# Nanobody edits against a BrnT family toxin

The target was a BrnT family toxin from the Terrabacteria group.

Target sequence: MLYIEELIWDERNIEHIAMHTISRDEVEEVCYSEPLVRRARNELLAVYGQTESGRYLMVFLARRGRGIYYPVTARNMVDSERKAYHRAKGR

Starting nanobody (both chains numbered sequentially): EVQLAESGGGLVEPGGSLRLSCAASGRTEEIKRSGWGRQAPGKQRELVATISNSGSTNYVDSVKGRFTISRDNAKNTVYLQMNSLKPEDTAVYYCNAVIYLPNGRSRRSWGQGTQVTVSS

None of these binders was made or assayed, so every structure and binding effect is a computed prediction.

## The CDR3 strand and CDR1 position 33

The first mutant combined G104T and R108K in the binder's CDR3, and predicted binding moved sharply downward. In the starting design, G104 and R108 had formed backbone hydrogen bonds with target W9 and E5, respectively. R108 had also rested against target E5 and Y32 and hydrogen-bonded to the backbone of the latter. The mutant could not be placed reliably on the target, and the effects of the two edits could not be separated. The starting design remained the template, meaning the best design so far and the basis for the next mutant.

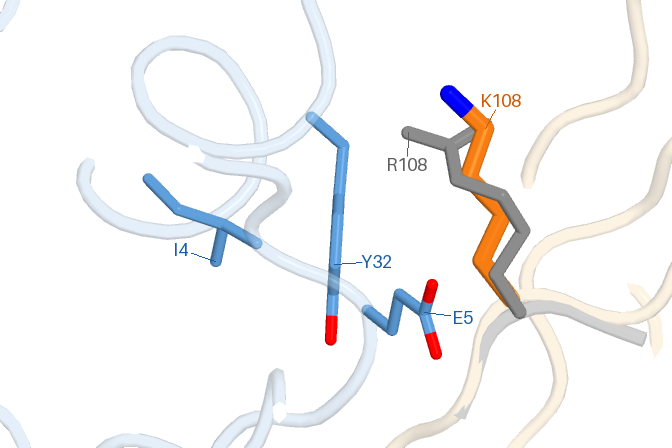
R108K beside target I4, E5 and Y32, with the old side chain in gray, the new one in orange and target residues in blue. These views use one predicted model apiece and draw its polar contacts as dashes; only those that persist from model to model count as bonds in the text.

With S106V in CDR3, predicted binding deteriorated relative to the template. Serine had paired its backbone with target L7 and hydrogen-bonded to target E28 and Y32. Valine kept the backbone bonds and touched both residues, but had no hydroxyl to bond with them, a likely cause of the decline. Binder K32 gained a salt bridge to target D25, while binder R33 and R108 lost their packing against target E29 and E5, respectively.

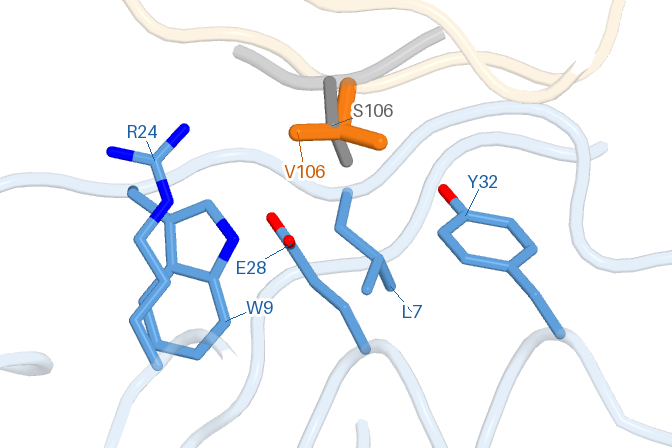
S106V with target L7, W9, R24, E28 and Y32.

Introducing R107E in CDR3 gave much looser predicted binding. The arginine had lain against target E6 and formed a salt bridge with it, whereas the mutant had no dependable binding mode. The charge reversal probably replaced attraction with repulsion beside the acidic target residues E5 and E6.

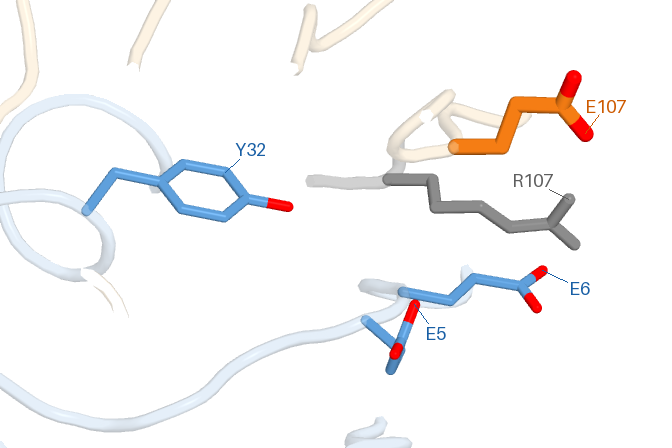
R107E with target E5, E6 and Y32.

Comparing S106G with the template, the predicted advantage lay heavily with the template. The mutant's position on the target was uncertain. Glycine removed the hydroxyl available to target E28 and Y32, as valine had, but it also removed side-chain packing and may have loosened the backbone paired with target L7. That could account for the larger loss.

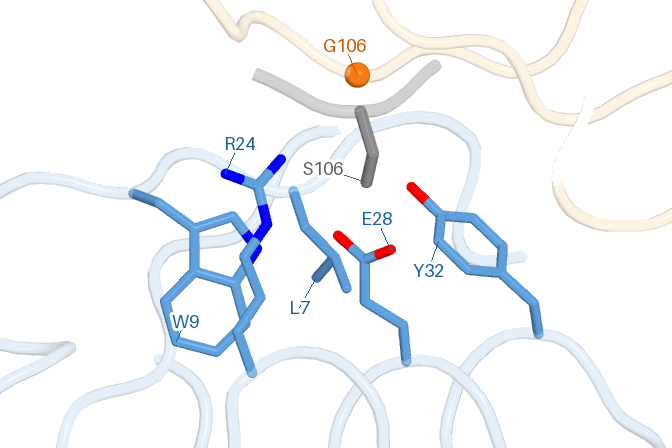
S106G, laid onto the template's pose, with target L7, W9, R24, E28 and Y32.

R33S, in CDR1, was a predicted regression from the template. Arginine had reached target E29, but the short serine made no lasting contact. Packing of binder V60 against target E34 and of binder R108 against target E5 also disappeared. A long, positive side chain appeared better suited to this acidic surface.

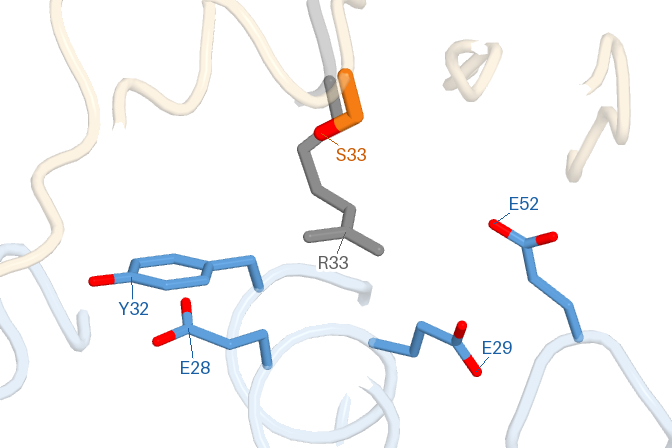
R33S with target E28, E29, Y32 and E52.

For the CDR3 pair V98F and R108H, predicted binding fell steeply. Both original residues had leaned on target Y32, and the mutant yielded no trustworthy complex. Phenylalanine may have crowded that tyrosine, or histidine may have lacked arginine's reach, but neither edit was tested alone.

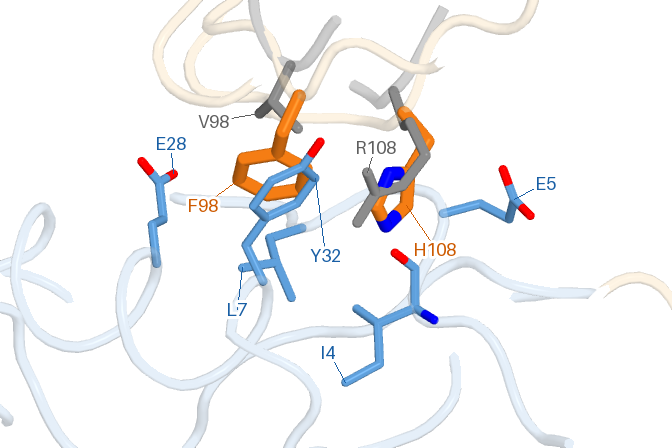
R108H and V98F with target I4, E5, L7, E28 and Y32.

## CDR3 positions 106 and 108

With R108Q, predicted binding improved greatly, and this mutant became the template. Glutamine retained the backbone pairing with target E5 and the contact with target Y32. It hydrogen-bonded to the backbone of target I4 instead of that of Y32, and it touched target Y3. The shorter, neutral amide may have fitted this edge of the target's strand better than arginine.

The wider interface also shifted. Binder R33 left target E29 to hydrogen-bond with target S33 and the backbone of target Y32, and framework R45 gained a salt bridge to target E34. The binder's CDR2 residues S52 and S54 lost their hydrogen bonds to target E52, which therefore seemed dispensable.

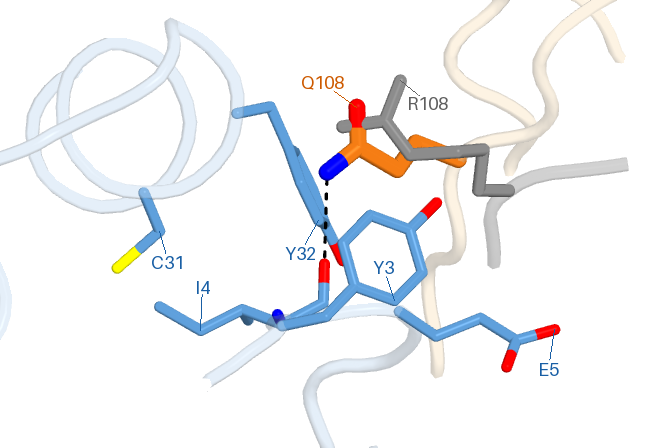
R108Q with target Y3, I4, E5, C31 and Y32.

Introducing S106G into this new template led to far looser predicted binding. Serine had still been bonded to target L7, E28 and Y32, and the glycine mutant again lacked a well-defined placement. Glutamine at binder position 108 evidently did not make up for the missing serine.

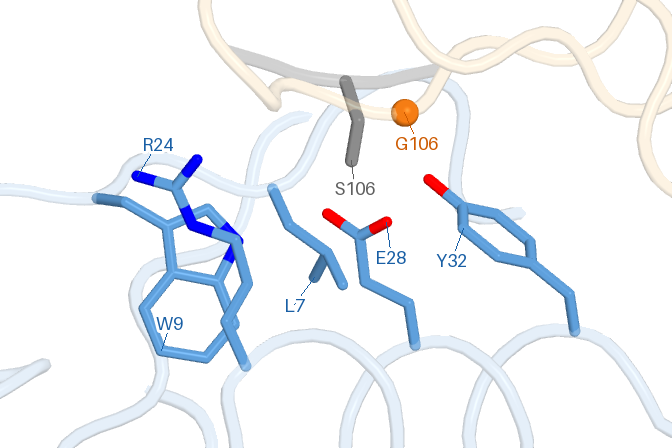
S106G with target L7, W9, R24, E28 and Y32.

Between Q108D and the template, the prediction strongly favored the template. No reliable complex emerged for the mutant. Aspartate is shorter than glutamine and cannot donate a side-chain hydrogen bond, so it was probably unable to engage the backbone of target I4. It would also have brought a negative charge near target E5.

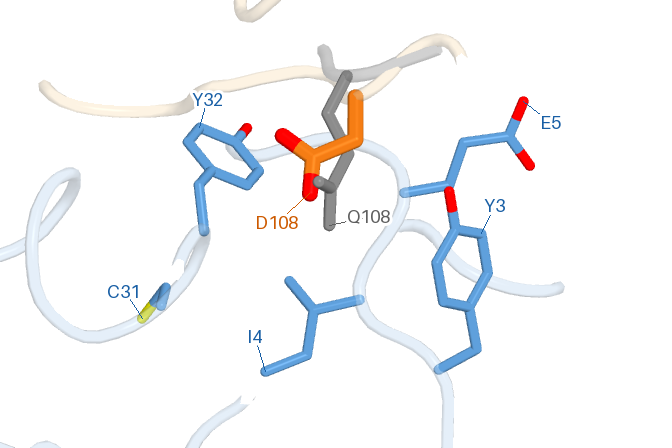
Q108D, laid onto the template's pose, with target Y3, I4, E5, C31 and Y32.

## CDR1, CDR2 and the CDR3 strand

K32Y, in the binder's CDR1, was a predicted improvement and was carried forward alongside R108Q. Lysine had formed a salt bridge with target D25, whereas tyrosine hydrogen-bonded to target E28 in the same helix. Binder Y100 meanwhile lost its packing against target R24. The rigid ring may have positioned a donor well for E28, although this exchange of contacts did not fully explain the gain.

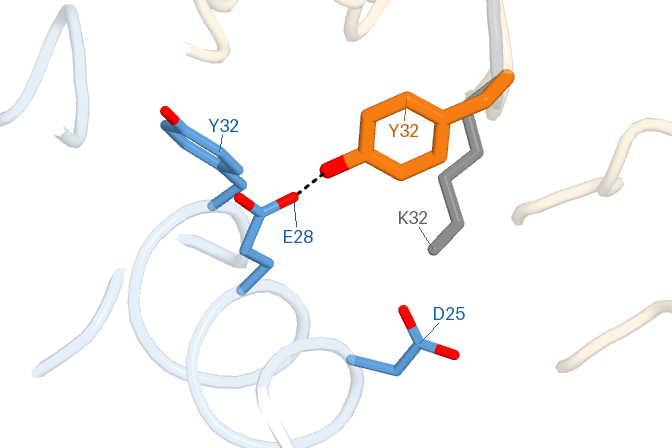
Binder K32Y with target D25, E28 and Y32.

When R107K and Q108G were combined, predicted binding dropped sharply. Binder R107 had touched target E5 and formed a salt bridge with E6, while binder Q108 had engaged target Y3, I4, E5 and Y32. The mutant could not be docked with any certainty. Lysine preserved the charge and glycine removed the amide altogether, making Q108G a plausible cause, but the edits were not separated.

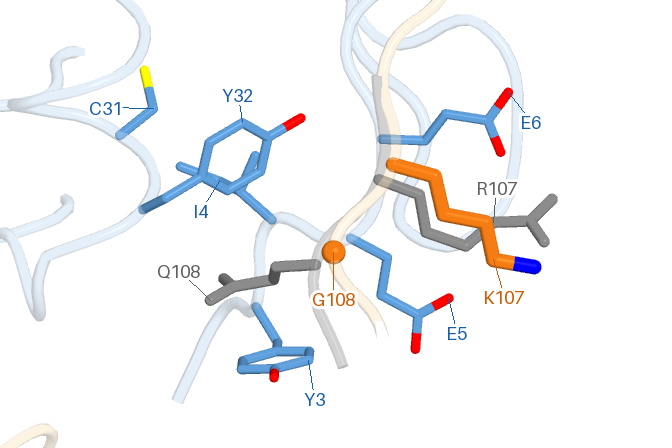
Q108G and R107K with target Y3, I4, E5, E6, C31 and Y32.

With S56R in CDR2, predicted binding persisted essentially unchanged, and the template was kept. Neither serine nor arginine held a steady contact with the target here. A positive charge in the vicinity of target E52 was apparently not enough to create a useful interaction.

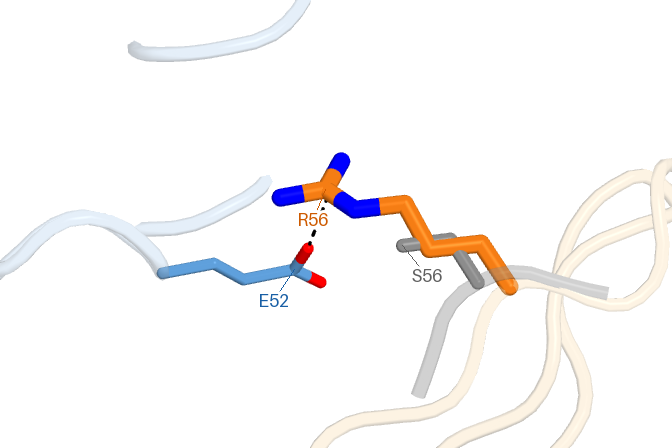
S56R with target E52.

Introducing R105W together with Q108R produced much weaker predicted binding, with no credible placement on the target. Binder R105 had formed a salt bridge with target E6 and lain against I8. Tryptophan could not supply that charge, and the second edit removed the glutamine bonded to target I4. Either change could have contributed.

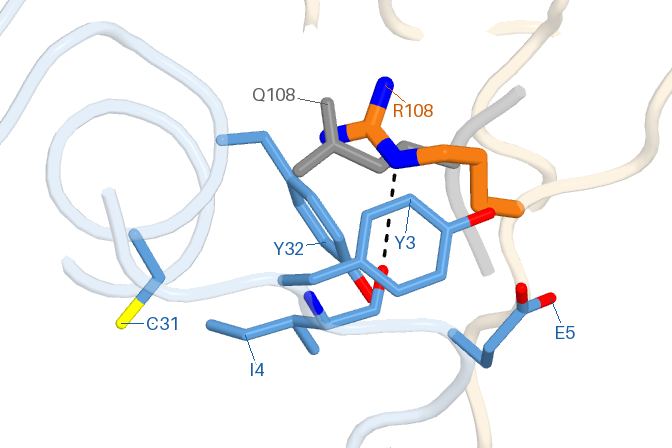
Q108R with target Y3, I4, E5, C31 and Y32.

For G104V against the template, the predicted advantage went to the template by a wide margin. Valine kept the backbone hydrogen bond to target W9 and even added packing against it, so the contacts did not explain the loss. The loop may need a backbone shape that glycine adopts easily and β-branched residues do not, which would also fit the earlier mutant containing G104T.

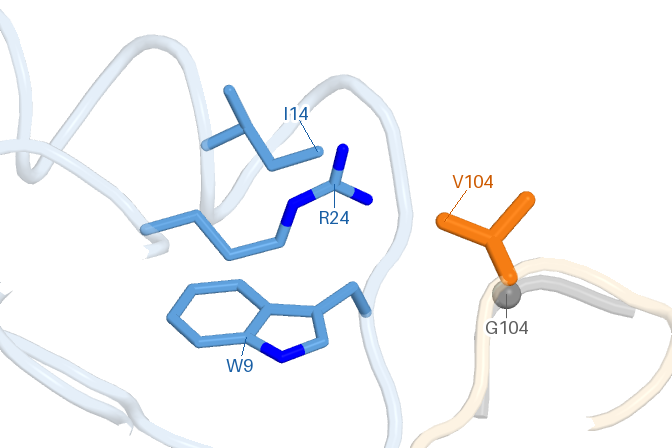
G104V with target W9, I14 and R24.

The binder edits Y32R and Q108R together were a large predicted regression. R32 traded the hydrogen bond to target E28 for a salt bridge to D25, and R108 resumed its original contacts with target E5 and Y32 without the bond to I4. Binder Y100 regained target R24, D25 and E28, but binder R33 lost its hold on target Y32 and S33. The interface thus resembled the starting one. This was consistent with undoing the benefit of R108Q, although Y32R may have shared the blame.

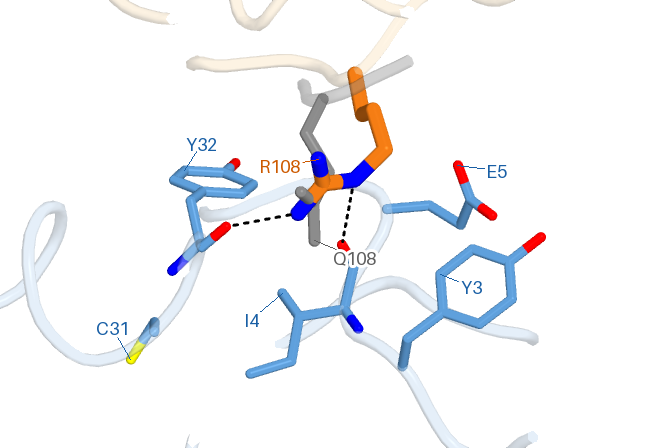
Q108R with target Y3, I4, E5, C31 and Y32.

## CDR3 around position 100

With Y100L and R105Y, the direction of predicted binding was steeply downward, and the mutant's binding mode was unresolved. Binder Y100 had only grazed target R24, whereas R105 had engaged target E6 and I8. Loss of the E6 salt bridge was the more obvious explanation, but neither edit was isolated.

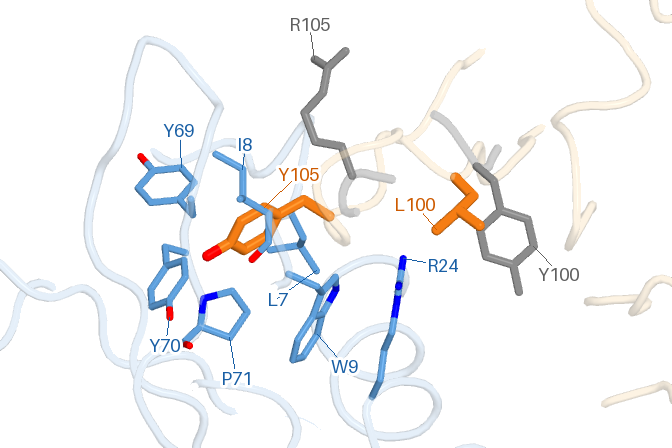
R105Y and Y100L, laid onto the template's pose, with target L7, I8, W9, R24, Y69, Y70 and P71.

With I99S and Y100N, predicted binding improved, and both edits were retained. Binder position 99 had no steady target contact before or after. At position 100, asparagine replaced a glancing contact with a hydrogen bond to target R24, whose guanidinium group is a good partner for an amide oxygen. That bond may have helped, but an indirect effect of I99S on the loop could not be excluded.

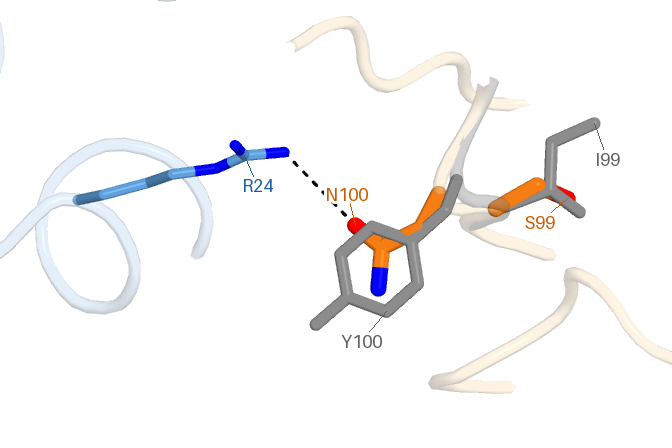
Y100N and I99S with target R24.

## The interface as a whole

The best design carried K32Y, I99S, Y100N and R108Q. Its interface was modelled with confidence, and its predicted binding was far better than that of the starting nanobody.

Final sequence: EVQLAESGGGLVEPGGSLRLSCAASGRTEEIYRSGWGRQAPGKQRELVATISNSGSTNYVDSVKGRFTISRDNAKNTVYLQMNSLKPEDTAVYYCNAVSNLPNGRSRQSWGQGTQVTVSS

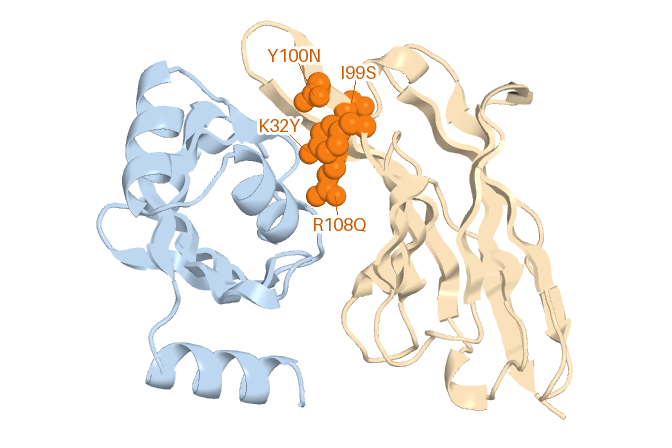
The final complex, with the target in pale blue, the binder in pale orange and side chains that differ from the start as orange spheres.

The predictions favored a binder whose CDR3 residues 104 to 108 paired, backbone to backbone, with target W9, L7 and E5. Within that stretch they favored glycine at 104, serine at 106 to bond with target E28 and Y32, and glutamine at 108 to reach the backbone of target I4. Arginines at 105 and 107 complemented target E6, although position 105 was never changed alone.

Around the strand, the predictions favored a tyrosine at binder position 32 for target E28 and an arginine at 33 for target Y32 and S33. Small polar residues at 99 and 100 were favored as a pair, with N100 bonding to target R24. Binder V98 against target Y32 and framework R45 against target E34 also supported the modelled interface, while arginine at CDR2 position 56 added nothing.

The edits to avoid, according to these predictions, were acidic residues at binder positions 107 or 108, loss of the hydroxyl at 106, a β-branched residue at 104 and shortening of R33 to serine.